# A minibinder against an archaeal MoaD/ThiS family protein

The target is a MoaD/ThiS family protein from a Thermoprotei archaeon.

Target sequence: MIVNDSSMRLYVRFYARIKEEMGREAVNLNVKGSAMNIIDLLRILSKDKKMRKGTLIDYYLQGKLLIAVNEEIIRRNEEGKLILKDGDIIDIMPLPSGG

Starting binder: SLSMGNLSDEGLHILQVVYRTMRAKSKKAKETGSESSAHIDKFVAAKQDILQNAKDDAEARAMAEKFLREQGIDPAALDEPLEPPQ

Co-folded model of the target and the binder:
């Protein structure tokens, strides 16, 4: 029997308004091991969870999220390129809506 | 005004230093049973203020220095290169 052991453990934390609208401070995820980027993660977190003005991925597409991985802030447009690793800690924070 | 899409390397460095500083305070608060998430909420507010109001990197730095002093942190932290996490 061949066992696929390429699972990935991710710890996602929510802050400020995002925490309030997600209704929780954090999520522990175990996901199948394949190349998974921040956008893929956001889609998983959006499944079956609607925030006040849409899902988490909708907030991302509207430019309303600041994302950090392992205490490093990720530039806009680099979230789709960063491949997540086992043990990664992801912080999701709001961005200002204008200005 | 600044946005994440047009943020210079200096602007990102400024935000990164402030973020890691508040992460460190949050970790310390968690170890002592204090409210740890409040420190990151303060970072979010300071970041919003800087992005909305700073016109250039010099103004962003000045605002970050003021914020760090208010948090009891030596603003010289902004002059140090960031170490990768271990």
């Amino acid at each position: 029997m061949i066992v696929n052991d390429s699972s990935m453990r991710l710890y996602v934390r929510f802050y400020a308004r995002i925490k309030e609208e997600m209704g929780r401070e954090a999520v522990n995820l175990n996901v199948k091991g394949s190349a998974m980027n921040i956008i893929d993660l956001l889609r998983i977190l959006s499944k079956d969870k609607k925030m006040r003005k849409g899902t988490l991925i909708d907030y991302y597409l509207q430019g309303k999220l600041l994302i950090a991985v392992n205490e490093e802030i990720i530039r806009r447009n680099e979230e789709g390129k960063l491949i997540l690793k086992d043990g990664d800690i992801i912080d999701i924070m709001p961005l200002p809506s204008g200005g | 005004s600044l946005s994440m899409g047009n943020l210079s390397d200096e602007g990102l460095h400024i935000l990164q230093v402030v973020y890691r500083t508040m992460r460190a305070k949050s970790k310390k608060a968690k170890e002592t049973g204090s409210e740890s998430s409040a420190h990151i909420d303060k970072f979010v507010a300071a970041k919003q203020d800087i992005l909305q109001n700073a016109k250039d990197d010099a103004e962003a730095r000045a605002m970050a220095e003021k914020f760090l002093r208010e948090q009891g942190i030596d603003p010289a932290a902004l002059d140090e290169p960031l170490e990768p996490p271990q």

Nothing here was measured: structures and effects on binding are all computed predictions.

## Helix 1 and the target's E71–I73 loop

Trial 1 makes Q16R, Q48L and D56S in the starting binder, our template, and computed binding goes down. Q16 hydrogen-bonds to the backbone of target E71 and I73. Arginine keeps the I73 bond and gains a salt bridge to target E72, but both it and binder R20 lose their bonds to E71, possibly a poor trade. L48 adds target L95 to its packing on P96, while position 56 makes no lasting contact.

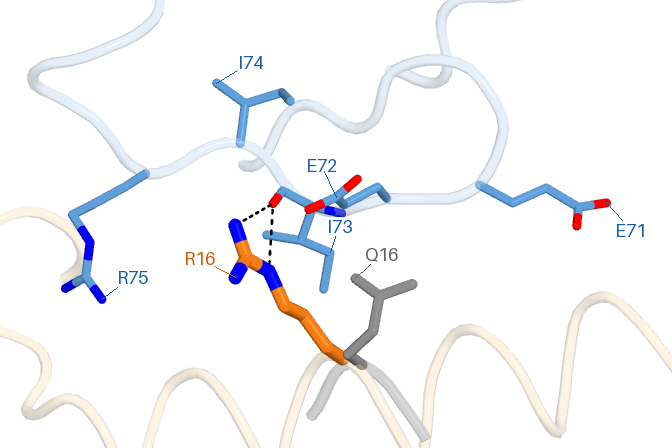
Q16R beside target E71–R75, with the old side chain gray, the new one orange and target residues blue. Each close-up shows one of several predicted models, with close polar atoms joined by dashes; a bond that most other predictions lack is treated as absent in the text.

With L15E, Q16L and R20K, trial 2 is predicted to bind far worse. No reliable pose emerges, so we can reason only from the template. Leucine cannot make Q16's side-chain hydrogen bonds, lysine may not reproduce R20's bond to target E71, and glutamate puts a charge where L15 grazes target I73.

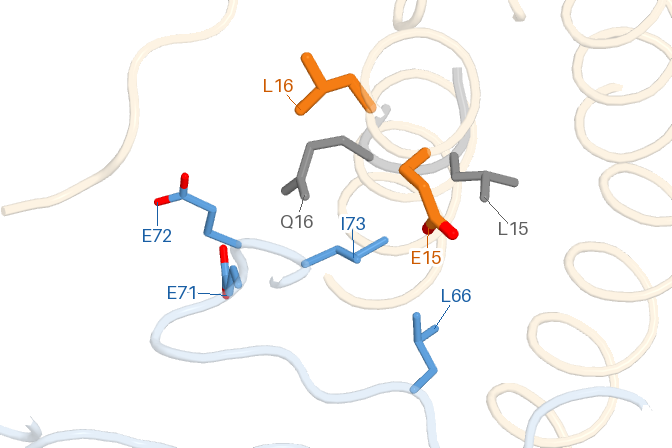
Q16L and L15E near target L66 and E71–I73, with the variant laid onto the template's pose.

## The hydrophobic center and its edges

Trial 3 combines Q16I, V44L and P85T, and computed binding falls sharply. The binder's placement becomes uncertain. Position 16 again loses its polar group, and the proline that rests on target N70 is gone. V44 sits against target A16, M93 and P94, where a longer leucine may not fit.

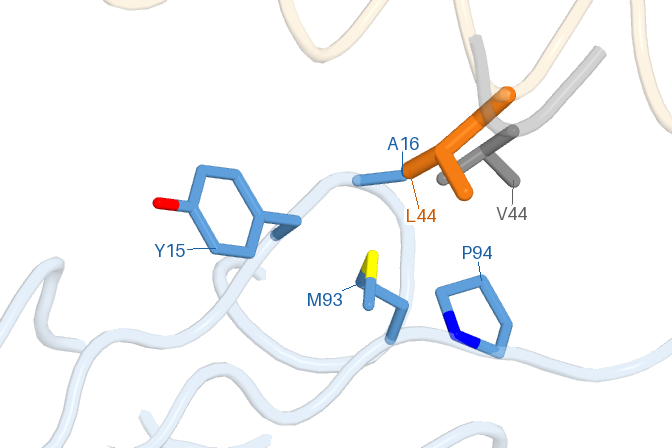
V44L among target Y15, A16, M93 and P94.

R23Y, K27Y and I40M leave trial 4 predicted to bind much worse. Y23 still packs on target E71 and removes a positive charge near target R13, but loses arginine's hydrogen bond to target Y15. Y27 gives up the salt bridge to E71. M40 keeps target Y15 but leaves M93, and binder D41 lets go of target A16. The lost polar contacts are plausible culprits.

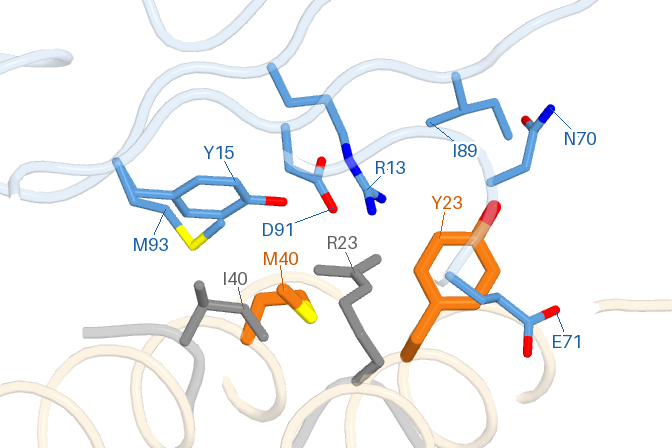
R23Y and I40M with target R13, Y15, N70, E71, I89, D91 and M93.

In trial 5, L2F, Y19F and S37A send computed binding steeply down. The pose is unresolved. In the template, Y19 lays its ring against target A68, E71, I73 and M93 and hydrogen-bonds to D91, while S37 bonds to target K19. Both substitutions remove a hydroxyl, and the first might leave D91 partly buried without a partner. L2 has no stable contact to lose.

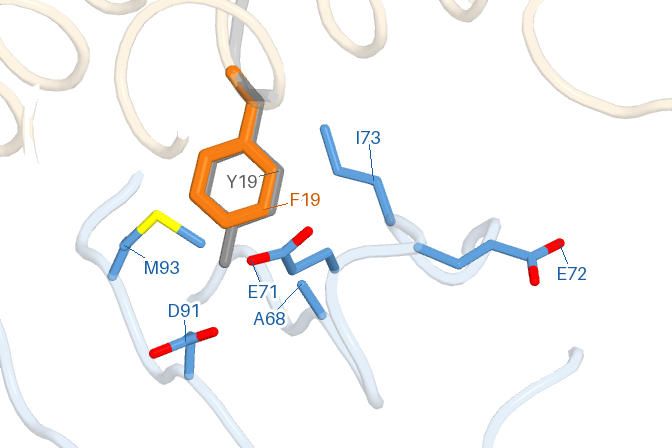
Y19F surrounded by target A68, E71–I73, D91 and M93.

## The patch around target I73 and R75

Trial 6, carrying L2N, L12I and Q48R, is predicted to bind far worse. There is no dependable complex to inspect. L12 normally packs on target I73 and R75, and isoleucine, branching closer to the backbone, may suit that spot and the helix less well. Arginine replaces a glutamine lying on target P96 and could be repelled by the target's nearby R17.

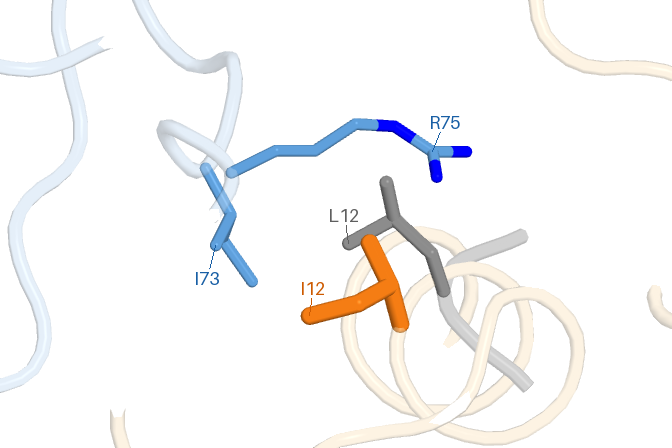
L12I beside target I73 and R75.

D9E, L15F and R20Q in trial 7 bring a large drop in computed binding. This variant also finds no convincing pose. The substitutions lengthen the acid that pairs with target R75, add bulk beside target I73, and shorten the side chain reaching the backbone of target E71. Any of them could be responsible.

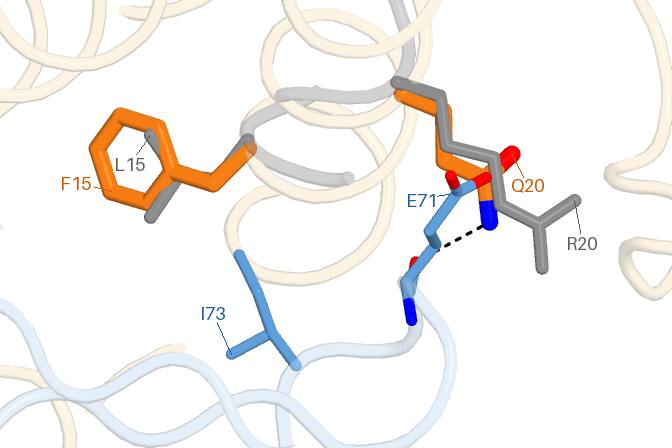
R20Q and L15F near target E71 and I73.

Trial 8 tests L2P, L15A and Q16L, and the variant is predicted to bind much worse. Its position on the target is unclear. L2 and L15 offer little direct contact, which casts suspicion on losing Q16's hydrogen bonds, although L15 could also support the binder's own fold.

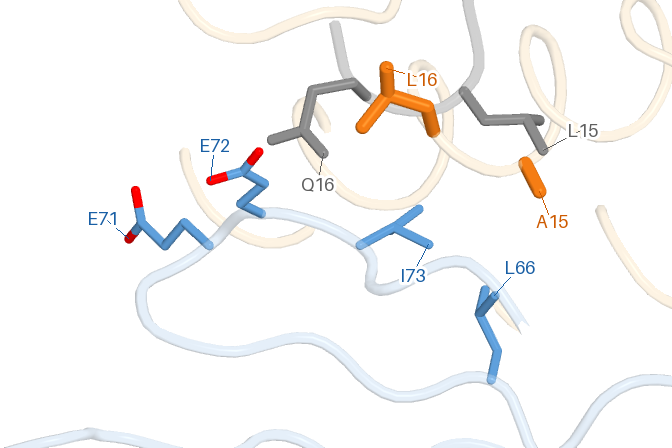
Q16L and L15A near target L66 and E71–I73.

## The N-terminal loop and the start of helix 2

Trial 9 makes G5E alone, and computed binding goes up. Like the glycine, E5 only brushes target R76, but binder S8 gains a backbone hydrogen bond to target R75. Replacing glycine may steady the loop, and a negative charge should suit these arginines even without a salt bridge. This variant becomes the template.

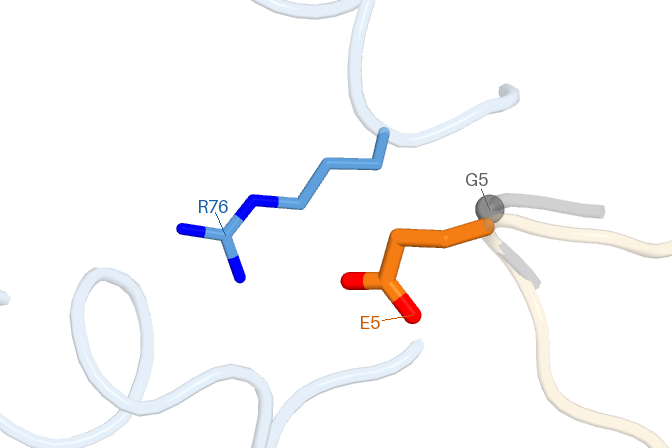
G5E next to target R76.

With S1D, E5G and L12E, trial 10 is predicted to bind far worse. No trustworthy pose remains. E5G undoes the previous gain, and S1D alters a residue that packs against and hydrogen-bonds to target G99. L12E puts a carboxylate where leucine covers target I73 and R75, likely a costly loss of hydrophobic packing.

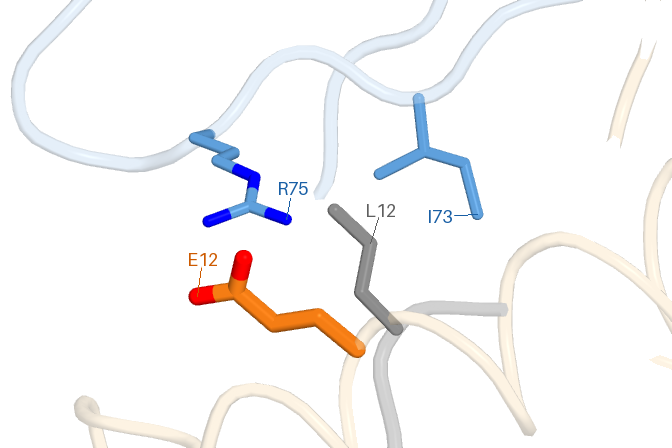
L12E against target I73 and R75.

S36A, the sole substitution in trial 11, leaves computed binding essentially unchanged. Neither side chain at this helix 2 position holds a contact with the target, and the template keeps its serine.

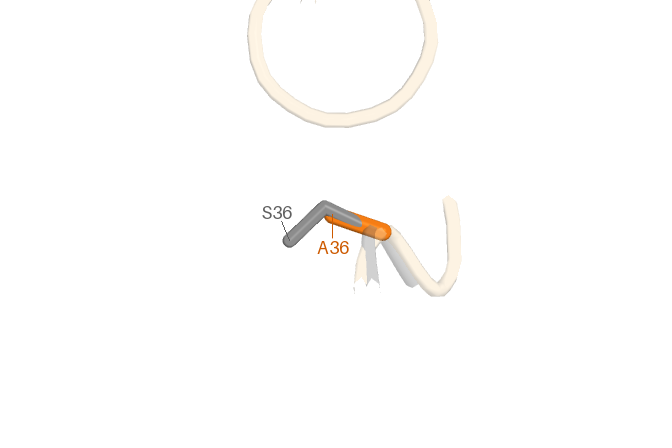
S36A, with no target residue close enough to draw.

## The rims at target R76 and P96, and the loop between

Trial 12 introduces E5D, L7V and Q48E, and is predicted to bind better. D5 forms the salt bridge to target R76 that glutamate did not. E48 keeps the packing on target P96 and adds a salt bridge to R17. V7 preserves leucine's backbone hydrogen bond to target R75, though binder S8 loses its own. The new charge pairs probably explain the gain, and all three substitutions enter the template.

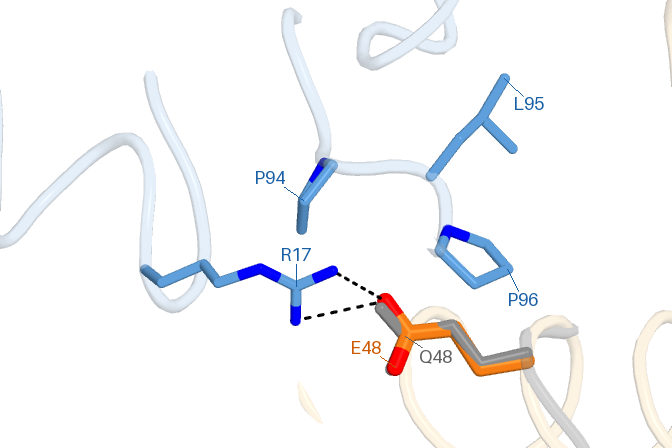
Q48E with target R17 and P94–P96.

Q16N, I40M and E48D follow in trial 13, and computed binding goes up. N16 keeps the backbone bond to target I73, drops the one to E71, and packs on I73 instead of E72. Binder R20 now packs on target E71, and binder R23 forms a salt bridge to it, leaving target Y15 and D91. M40 loses target M93, and D48 loses target R17 while staying on P96.

With so much given up, the contacts do not clearly explain the gain, though the shorter asparagine may let helix 1 settle better. All three are carried forward, so I40M, also present in trial 4, is at least tolerable in this setting.

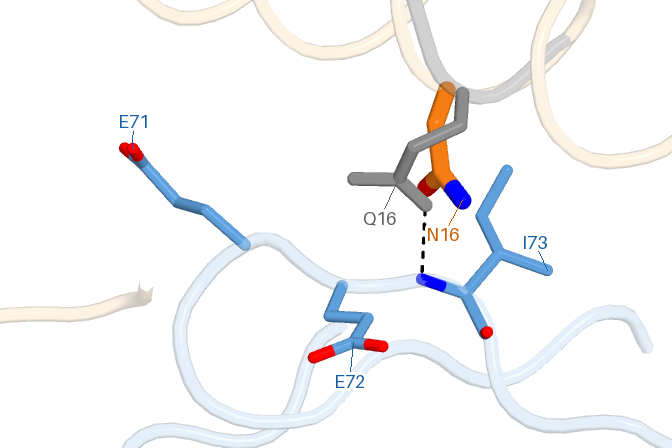
Q16N beside target E71–I73.

Trial 14 makes N16Q, H39L and D48Q, and is predicted to bind worse. Q16 regains its bond to target E71 and shifts its packing from I73 to E72, while binder K27 forms a salt bridge to E71. Q48 still lies on target P96, and position 39 stays out of contact. The added bonds bring no net benefit, which hints that N16's fit or D48's charge matters more, unless H39L disturbs the binder itself.

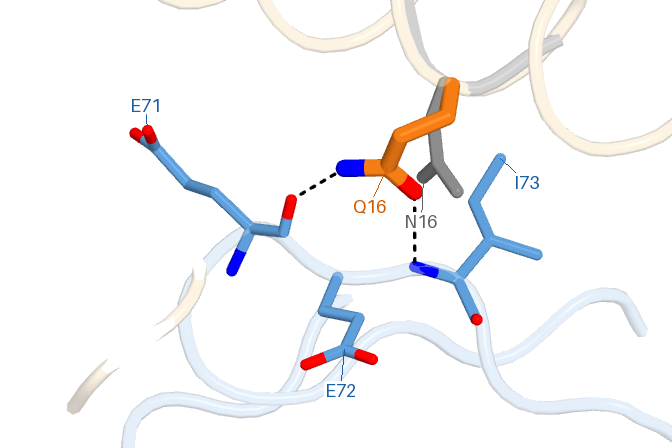
N16Q beside target E71–I73.

## The target's C-terminal tail and the binder's

After S37G, K47R and L51H in trial 15, computed binding stays about level. K47 packs on target L66 and L95 and bonds to the P94 backbone; arginine keeps L95 but bonds to G98 and G99 instead. H51 skims those glycines rather than L95 and P96, and position 37 still just grazes target K19. Binder M4 moves from target L95 toward R76, and binder V44 and Q52 lose some packing. Gains and losses seem to cancel, and the template stands.

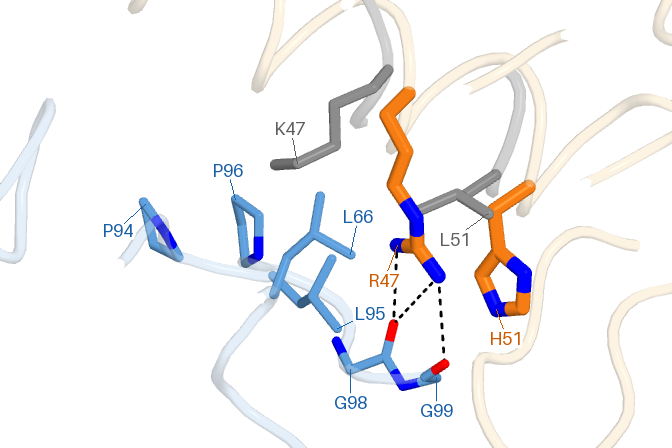
K47R and L51H with target L66, P94–P96, G98 and G99.

For R20L, D41A and P85R in trial 16, computed binding goes down. L20 packs on target E71 but loses arginine's hydrogen bond, and A41 gives up a faint contact with target A16. R85 leaves target N70 to pack on V69, E72 and L82, with a backbone hydrogen bond to E72, but brings its charge near target K85. That repulsion and the lost bond at position 20 may outweigh the new contacts.

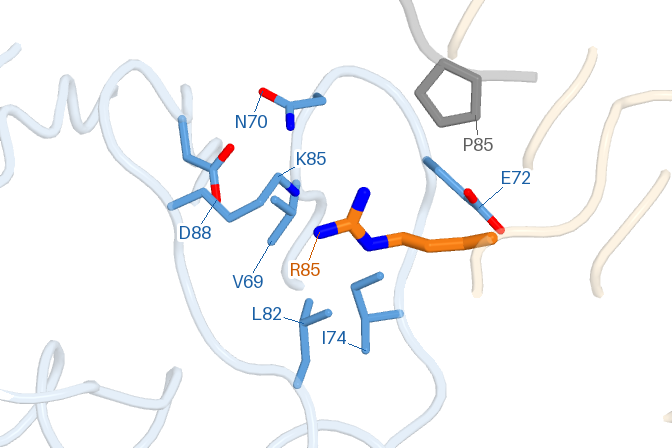
P85R near target V69, N70, E72, I74, L82, K85 and D88, with the old binder laid onto the new pose.

## The whole complex

The best design is the template from trial 13, which differs from the start by G5D, L7V, Q16N, I40M and Q48D. It is predicted to bind far better than the start, with a confidently modelled interface.

Final binder: SLSMDNVSDEGLHILNVVYRTMRAKSKKAKETGSESSAHMDKFVAAKDDILQNAKDDAEARAMAEKFLREQGIDPAALDEPLEPPQ

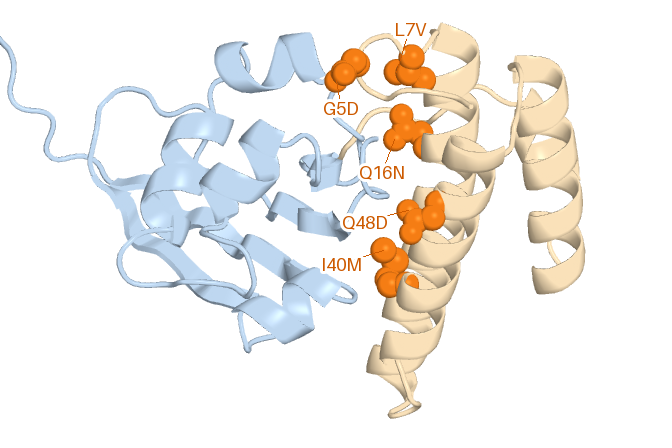
The final complex, with the target pale blue, the binder pale orange and side chains that differ from the start as orange spheres.

## What this target wants from a binder

The predictions favor a hydrophobic center with well-placed polar groups around it. Binder L12 and Y19 cover target I73, with Y19 also reaching M93 and bonding to D91. Binder M4, M40, F43, V44 and K47 cover target Y15, A16, L66 and M93–L95.

Around the center, they favor acids at binder positions 5 and 9, facing target R76 and R75, and at 48, beside target P96. Position 16 seems to want a short amide that bonds to the target's I73 backbone, with arginines at binder positions 20 and 23 engaging target E71.

The models argue against glycine at binder position 5, hydrophobic residues at 16, replacing L12 or R20, removing Y19's hydroxyl, enlarging V44, and placing a positive charge near target K85. Only the preference at position 5 rests on an isolated substitution; the others are inferred from substitutions made together.